The target is the RNA-binding protein KhpA from Lactobacillaceae: MTSIDGLINKIISPLVDYPKDIEISHNESDRFMEYHLKLNEEDIGRIIGKHGHVIQTIRTIVYSVPVEGQKKARLIVDDGKQ

The starting binder is an antibody Fv: VH: QVQLQESGPGLVKPSETLSLTCTVSGFSLDINMLHWVRQAPGKGLEWLGVILGEEFTNYNTPFTSRLTISVDTSKNQFSLKLSSVTAADTAVYYCARDDTEAIDHWGQGTLVTVSS VL: EIVLTQSPDFQSVTPKEKVTITCRASQSVGTQLHWYQQKPDQSPKLLIKHASTLASGIPSRFSGSGSGTDFTLTINSLEAEDAATYYCQQLQLLPTTFGQGTKLEIK

Predicted starting complex, target first:
């Protein structure tokens, strides 16, 4: 089941210049199920700045995902500062 | 140009299923959050649930066993079904569009009365 | 669930006065807090998104502020047409929730 990864892609794709460079993955850390969003370098500033509230809505959706054990889901945007 | 219009029967008998349809235009159903919100007469707003695309739904806790929200993108429609209704489900029902930032467009609302 | 508590529940106000409505969240919602206006027999209308951003077409006499748990909607010179019920909404966590509403009437 890849519904959350696909959903994130659907939301972000119309907002970027390079939708084919979008990479979404997830991994499990000690405390979280981490969803990672990677974008073309030219799209990062636009997404974080101009569309920052869309990112927050994606976080809201990710937070609602049930995860086994005591872990919580979270979204990480790969820009190195978050 | 975003428009939402609720439709469905205005009177539903207790224990039956309330069924409403929202017909939309001016935006894509598959990338917007689509909410149902209701308001009992003289009361505040109560969130029922949301659908985003055909893949994500989330229902408010009191409704998880009775509520189904679905979308039909070919008809530009999304729907609400609420089973086993009682008089407490009498309300104005709104469909609403959220552009992933905020709910910025609401239908006009439709009153549904649950009565024998 | 995040509970939003508005104050006051009701206020009777004179035109041209400044009106302040508060919304307090039971836990932090960051800036994911929106304000809606609902006039009698009408659908809600978005006023302020993300605590402080004025929605399209909304008069500049409306403003919002706050972050975390304490938020304020301000009407800086009340007009007669502003008689309505005002709701805050958080979308930091699902289920999204609304405050109980604040009704403004004109004296």
């Amino acid at each position: 089941m890849t519904s959350i990864d696909g959903l994130i892609n659907k939301i972000i794709s119309p907002l970027v210049d390079y939708p084919k460079d979008i990479e979404i993955s997830h991994n499990e850390s000690d405390r979280f199920m981490e969803y990672h969003l990677k974008l073309n370098e030219e799209d990062i500033g636009r997404i974080i700045g101009k569309h920052g509230h869309v990112i927050q809505t994606i976080r809201t959706i990710v937070y609602s995902v049930p995860v086994e054990g005591q872990k919580k889901a979270r979204l990480i945007v790969d820009d190195g500062k978050q | 140009q975003v428009q939402l219009q609720e439709s469905g029967p205005g009177l539903v008998k207790p224990s039956e299923t309330l069924s409403l349809t929202c017909t939309v235009s001016g935006f894509s159903l598959d990338i917007n959050m689509l909410h149902w919100v209701r308001q009992a007469p003289g009361k505040g707003l109560e969130w029922l649930g949301v659908i985003l695309g055909e893949e994500f739904t989330n229902y408010n806790t009191p409704f998880t066993s009775r509520l189904t929200i679905s979308v039909d993108t070919s008809k530009n429609q999304f729907s609400l079904k609420l089973s086993s209704v009682t008089a407490a489900d009498t309300a104005v029902y709104y469909c609403a569009r959220d552009d992933t930032e905020a709910i910025d467009h609401w239908g006009q609302g439709t009153l549904v009365t649950v009565s024998s | 669930e995040i509970v939003l508590t508005q104050s006051p529940d009701f206020q009777s106000v004179t035109p041209k006065e400044k009106v302040t409505i508060t919304c307090r969240a039971s836990q932090s919602v960051g800036t994911q807090l929106h304000w809606y206006q609902q006039k009698p027999d009408q659908s809600p209308k978005l006023l302020i998104k993300h605590a402080s951003t004025l929605a399209s077409g909304i008069p500049s006499r409306f403003s919002g502020s706050g972050s975390g748990t304490d938020f304020t909607l301000t009407i800086n010179s009340l007009e007669a047409e502003d008689a309505a019920t005002y709701y805050c909404q958080q979308l930091q966590l699902l289920p999204t929730t609304f405050g109980q509403g604040t009704k403004l009437e004109i004296k």

Binder residues carry the prefix H: or L: for the heavy or light chain and are numbered sequentially along each; target residues have no prefix. Every structure and outcome here is a computed prediction, with no binding measurement behind it.

The site is largely helical. The heavy chain covers a hydrophobic patch of Leu7, Ile11 and Ile61, beside a salt bridge from H:Glu55 to Lys10. CDR-H3 and the light chain meet a more polar stretch running from His53 through Gln56, Thr57 and Thr60 to Ser64. Each mutant is compared with the parent sequence, meaning the best design so far.

Changing H:phenylalanine 56 to methionine is predicted to diminish binding sharply. The CDR-H2 ring rests against Leu7 and Ile61, and with methionine the binder cannot be placed reliably. A flexible chain probably covers this patch less well than a broad, rigid ring.

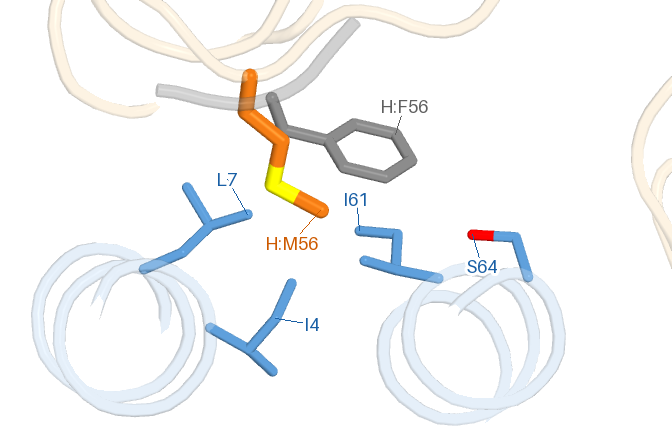
H:phenylalanine 56 to methionine is overlaid on the parent pose near Leu7 and Ile61, with the old side chain gray, the new one orange and target residues blue. Here and below, any dashes link polar atoms that lie close in one sampled model; the text follows the consensus of the predictions, so the two can differ.

H:leucine 52 to asparagine, also in CDR-H2, is predicted to diminish binding greatly. Leucine touches Leu7 and Ile11, whereas the mutant has no dependable binding geometry. The likely cost is burying a polar amide against side chains that offer no hydrogen bonds.

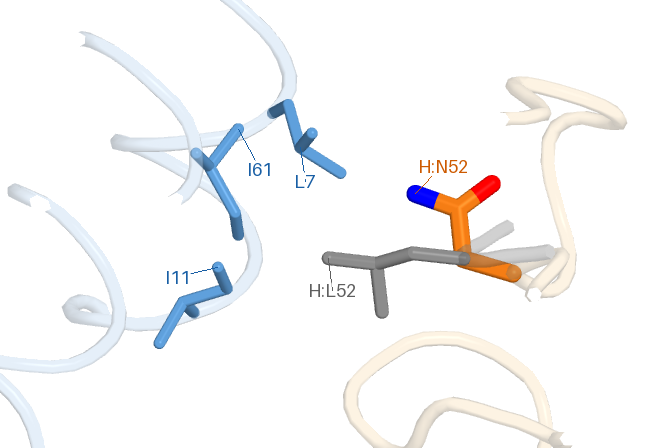
H:leucine 52 to asparagine is overlaid on the parent pose beside Leu7, Ile11 and Ile61.

In CDR-L3, L:leucine 93 to glycine is predicted to diminish binding severely. Leucine lies against Tyr63, and with glycine the docking becomes uncertain. Glycine may loosen a loop whose backbone, at L:Leu91 and L:Gln92, hydrogen-bonds to Thr60.

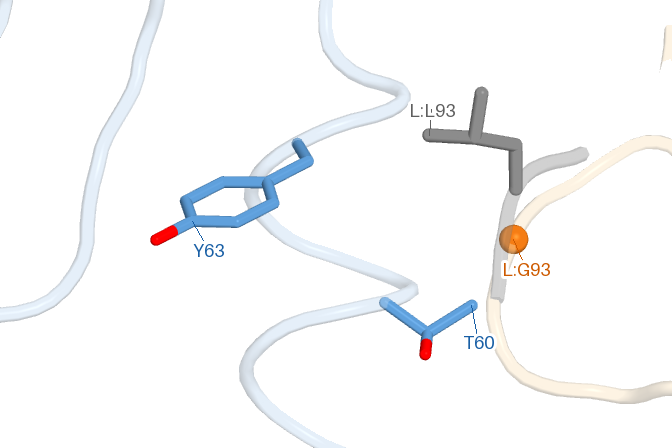
L:leucine 93 to glycine is shown with Thr60 and Tyr63.

L:leucine 93 to glutamine is predicted to boost binding, and this mutant becomes the parent sequence. Packing against Tyr63 gives way to a glancing contact with Thr60, while H:Met33 gains contact with Thr57. Close packing on Tyr63 thus seems dispensable, and glutamine may suit a partly exposed position without making the loop as flexible as glycine does.

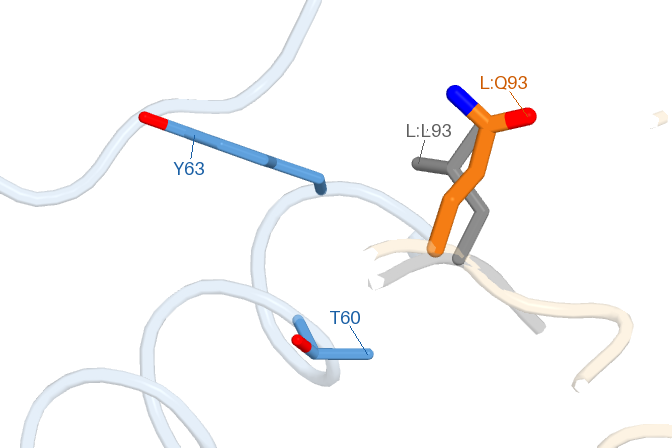
L:leucine 93 to glutamine is shown with Thr60 and Tyr63.

Together, H:leucine 52 to methionine and L:glutamine 32 to arginine are predicted to boost binding, and both are carried forward. H:Met52 reaches Leu7 and Ile11, where the parent's leucine meets only Leu7. In CDR-L1, L:Arg32 keeps the packing on Gln56 and adds a hydrogen bond to Thr57, which H:Met33 no longer touches. Either the adaptable hydrophobic chain or the long hydrogen-bond donor could be responsible, or both.

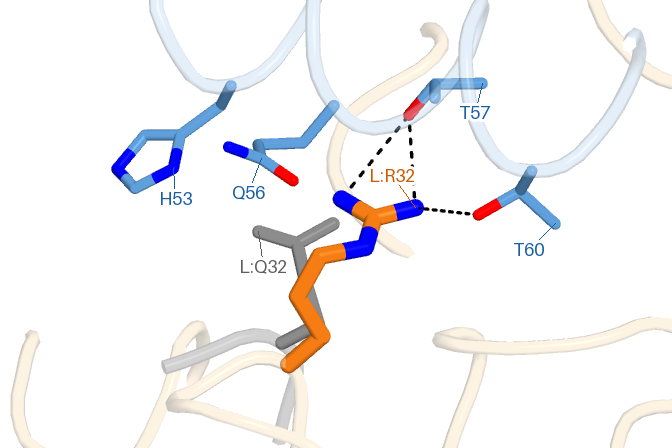
L:glutamine 32 to arginine appears with His53, Gln56, Thr57 and Thr60.

H:threonine 100 to phenylalanine, in CDR-H3, leaves predicted binding about the same and is not kept. Both residues lie against Thr57 and hydrogen-bond to it through their backbone. The ring also reaches Ile11, Val54 and Ile61, and the contacts do not explain why this brings no gain.

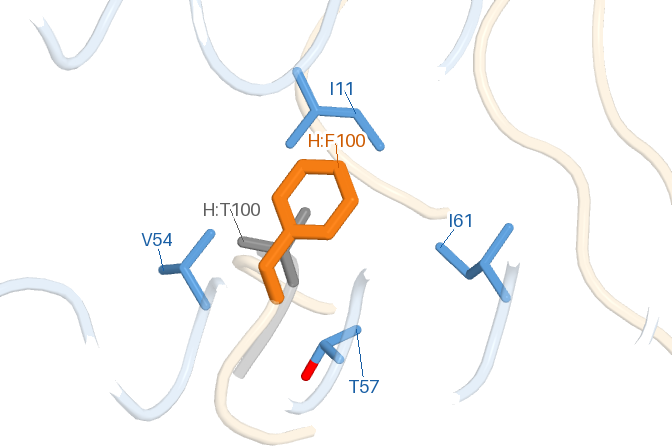
H:threonine 100 to phenylalanine appears among Ile11, Val54, Thr57 and Ile61.

Pairing L:arginine 32 to leucine with L:leucine 94 to glutamine is predicted to diminish binding greatly, and no reliable complex emerges. Leucine cannot supply arginine's hydrogen bond to Thr57, and glutamine puts a polar group where L:Leu94 fits against Thr60 and Ser64. Either change could account for the loss.

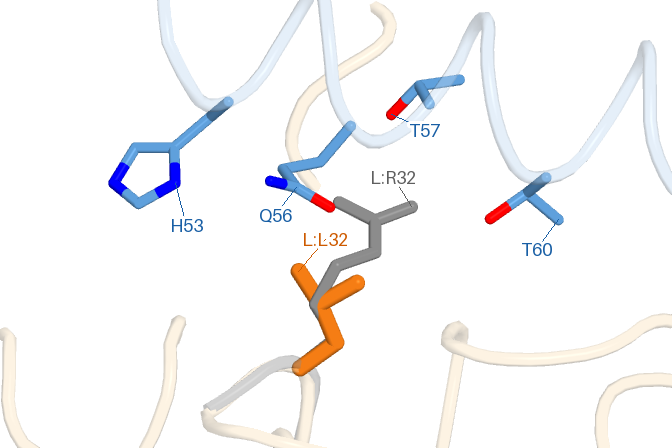
L:arginine 32 to leucine is overlaid on the parent pose near Gln56 and Thr57.

L:glutamine 92 to arginine is predicted to diminish binding. This CDR-L3 position makes the same backbone hydrogen bond to Thr60 before and after, so the contacts leave the decline unexplained.

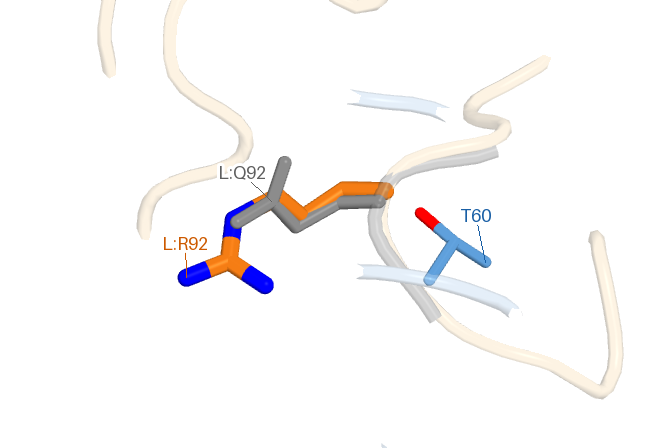
L:glutamine 92 to arginine is shown beside Thr60.

The combination of H:methionine 52 to tryptophan and L:glutamine 92 to threonine is predicted to diminish binding. Tryptophan keeps Leu7 and Ile11 and adds Ile58 and Ile61, while H:Phe56 loses Leu7 and H:Glu55 picks up Ser3. The large indole may crowd H:Phe56. L:Thr92 preserves the backbone bond to Thr60, but it could still share the blame.

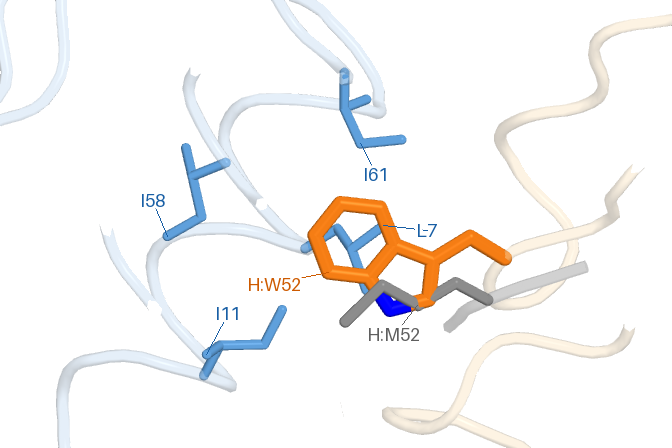
H:methionine 52 to tryptophan appears with Leu7, Ile11, Ile58 and Ile61.

With H:methionine 52 to phenylalanine and H:threonine 100 to phenylalanine, predicted binding is essentially unchanged, and the parent sequence stands. H:Phe52 keeps Ile11 but trades Leu7 for Pro14. H:Phe100 holds on to Thr57 and adds Leu15, Val54, Ile58 and Ile61, and H:Glu55 settles against Lys10. The wider hydrophobic coverage yields no net advantage.

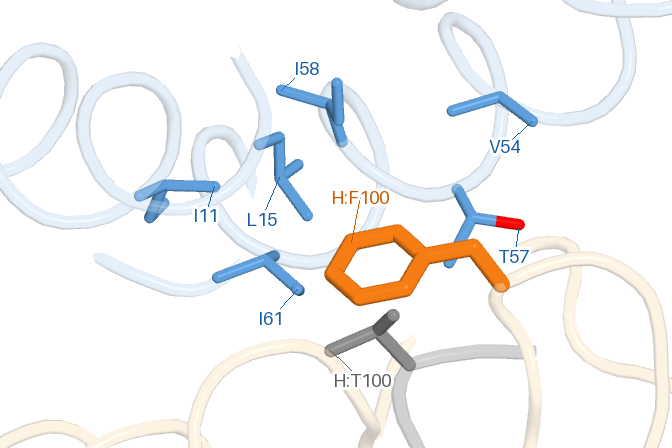
H:threonine 100 to phenylalanine is drawn with Leu15, Val54, Thr57, Ile58 and Ile61.

On its own, H:methionine 52 to phenylalanine is predicted to diminish binding. The ring keeps Ile11 and exchanges Leu7 for Ile61, while H:Ile31 gains Pro14 and Leu15 and H:Met33 gains Ile61. A rigid ring may fit here less easily than methionine, a cost that H:Phe100 appears to offset in the preceding mutant.

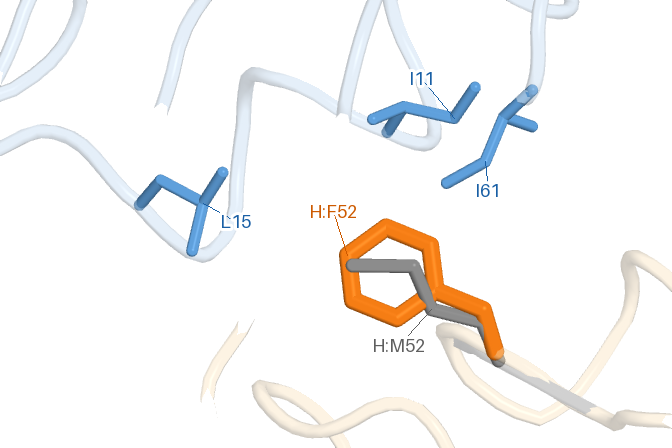
H:methionine 52 to phenylalanine is shown near Ile11, Leu15 and Ile61, with the parent overlaid on the new pose.

L:arginine 32 to glycine plus L:glutamine 93 to methionine is predicted to diminish binding sharply. Glycine gives up the contacts with Gln56 and Thr57, and L:Met93 grazes Gln56 instead of Thr60 and Tyr63. The binder shifts, losing both CDR-L3 backbone bonds to Thr60 and the contact of L:Leu94 with Ser64. Arginine may help hold the light chain in place, though its effect is not isolated.

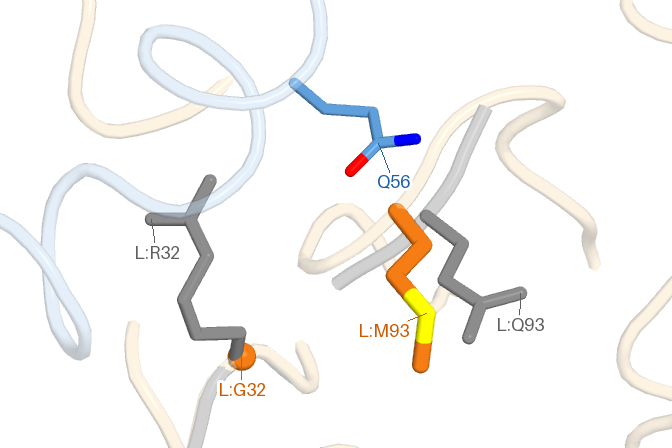
L:arginine 32 to glycine and L:glutamine 93 to methionine are shown near Gln56, with the parent overlaid on the new pose.

In CDR-H1, H:isoleucine 31 to lysine is predicted to boost binding, and the substitution joins the parent sequence. Isoleucine only brushes Lys10, whereas lysine lies against Pro14 and Leu15, probably using the hydrocarbon part of its long side chain. H:Asp30 also gains Pro14, H:Met33 gains Ile61 and H:Phe56 gains Val65, although H:Met52 lets go of Leu7. The benefit may come from this broader reseating of the heavy chain.

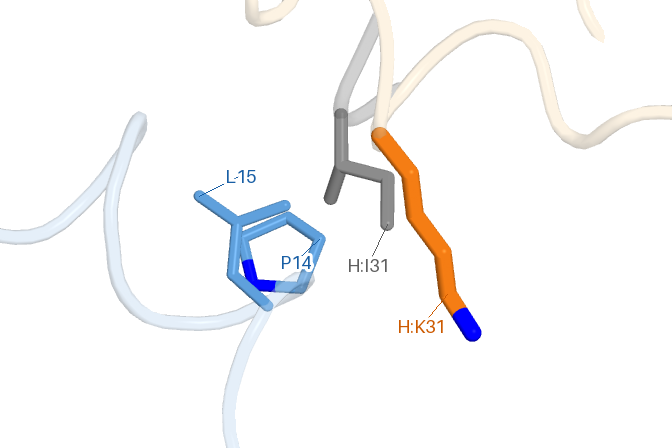
H:isoleucine 31 to lysine is shown near Pro14 and Leu15, with the parent overlaid on the new pose.

In this background, H:threonine 100 to phenylalanine makes no appreciable difference to predicted binding, so threonine stays. The ring retains the Thr57 contacts and adds Ile11, Leu15, Val54, Ile58 and Ile61. H:Met52 gains Ile61 but L:Leu94 loses Thr60, so gains on one chain may be offset on the other.

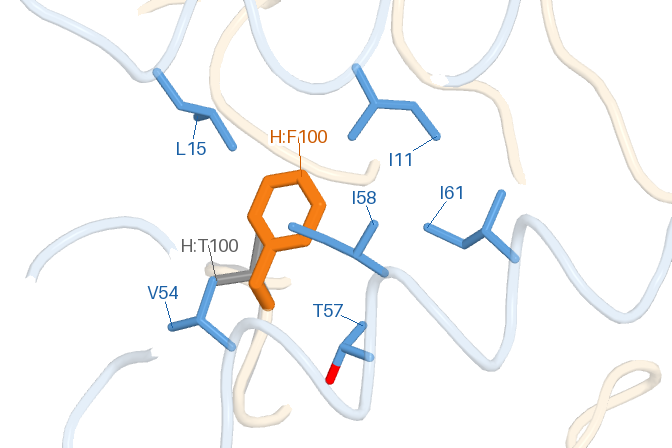
H:threonine 100 to phenylalanine is drawn among Ile11, Leu15, Val54, Thr57, Ile58 and Ile61.

H:glutamate 101 to arginine is predicted to diminish binding severely. The CDR-H3 glutamate sits against His53, and the mutant has no trustworthy docked position. A longer, positive side chain may be a poor match for the histidine, or may be repelled by L:Arg32, which binds the same helix.

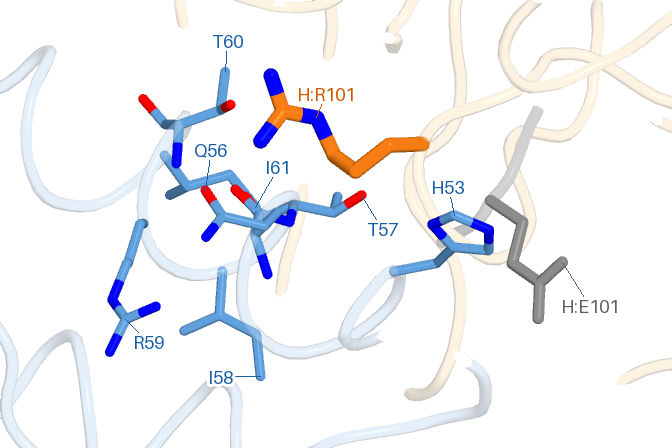
H:glutamate 101 to arginine is overlaid on the parent pose near His53, Gln56 and Thr57.

Combining H:methionine 52 to phenylalanine with H:threonine 100 to phenylalanine, now alongside H:Lys31, leaves predicted binding about level, and neither is kept. H:Phe52 adds Pro14 to its Ile11 contact, and H:Phe100 extends beyond Thr57 to Leu15, Ile58 and Ile61. H:Lys31 gains a hydrogen bond to the Pro14 backbone, but it and H:Asp30 lose their packing. The rings seem to take over surface that CDR-H1 already covers.

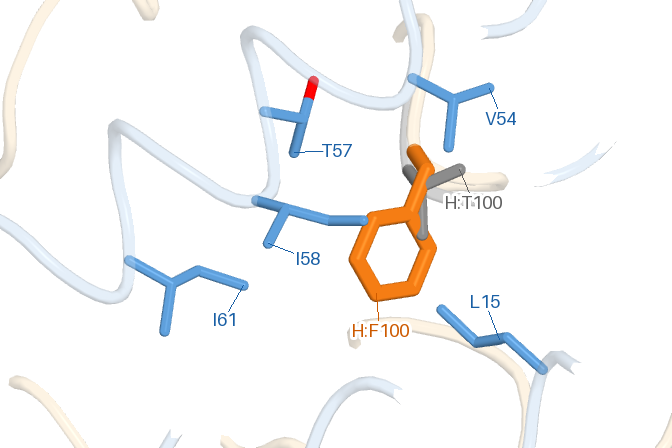
H:threonine 100 to phenylalanine is shown with Leu15, Thr57, Ile58 and Ile61.

H:threonine 100 to phenylalanine with L:threonine 53 to glutamate is predicted to bind much as the parent sequence does, and is not adopted. In CDR-L2, glutamate touches and hydrogen-bonds to His53, where threonine has no lasting contact. The ring again spreads over the hydrophobic patch, with H:Met52 gaining Ile61 and L:Leu94 losing Thr60. Since the ring alone is also neutral, the new bond appears to add little.

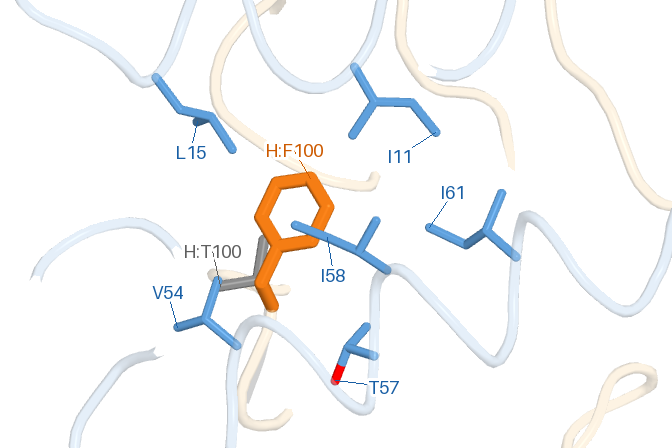
H:threonine 100 to phenylalanine appears with Ile11, Leu15, Val54, Thr57, Ile58 and Ile61.

The best design carries H:Lys31, H:Met52, L:Arg32 and L:Gln93. Its interface is modelled with confidence, and it is predicted to bind far better than the starting Fv.

Its sequence is: VH: QVQLQESGPGLVKPSETLSLTCTVSGFSLDKNMLHWVRQAPGKGLEWLGVIMGEEFTNYNTPFTSRLTISVDTSKNQFSLKLSSVTAADTAVYYCARDDTEAIDHWGQGTLVTVSS VL: EIVLTQSPDFQSVTPKEKVTITCRASQSVGTRLHWYQQKPDQSPKLLIKHASTLASGIPSRFSGSGSGTDFTLTINSLEAEDAATYYCQQLQQLPTTFGQGTKLEIK

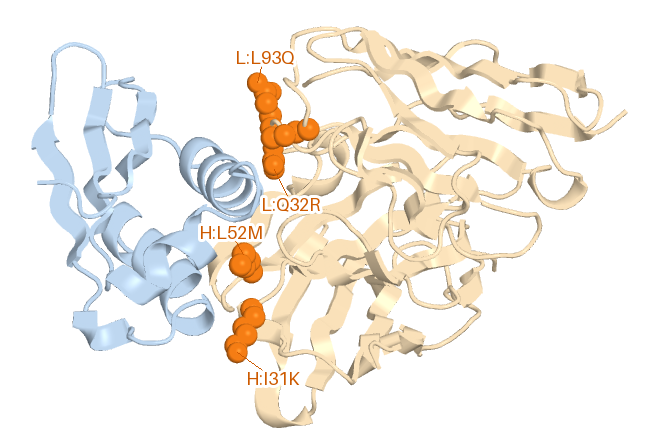
The whole complex is shown with the target pale blue, the binder pale orange and the side chains that differ from the start as orange spheres.

On the hydrophobic side of the site, the predictions favor an aromatic H:Phe56 over Leu7, Ile61 and Val65, and a flexible nonpolar H:Met52 against Ile11. At the edge, they favor the long H:Lys31 across Pro14 and Leu15. The salt bridge from H:Glu55 to Lys10 persists, though no substitution tests it.

Along the polar helix, they favor an acidic H:Glu101 at His53 and a long hydrogen-bond donor, L:Arg32, at Gln56 and Thr57, although the evidence for arginine comes only from paired substitutions. Backbone hydrogen bonds link H:Thr100 to Thr57, and L:Leu91 and L:Gln92 to Thr60. Beside them, a polar L:Gln93 is preferred, while the nonpolar L:Leu94 covers Thr60 and Ser64.

The predictions argue against methionine at H:56, asparagine or a lone phenylalanine substitution at H:52, glycine at L:93, and arginine at H:101 or L:92. They also give no reward for contact alone: phenylalanine at H:100 touches much more of the target, yet no mutant carrying it is predicted to bind better than its parent.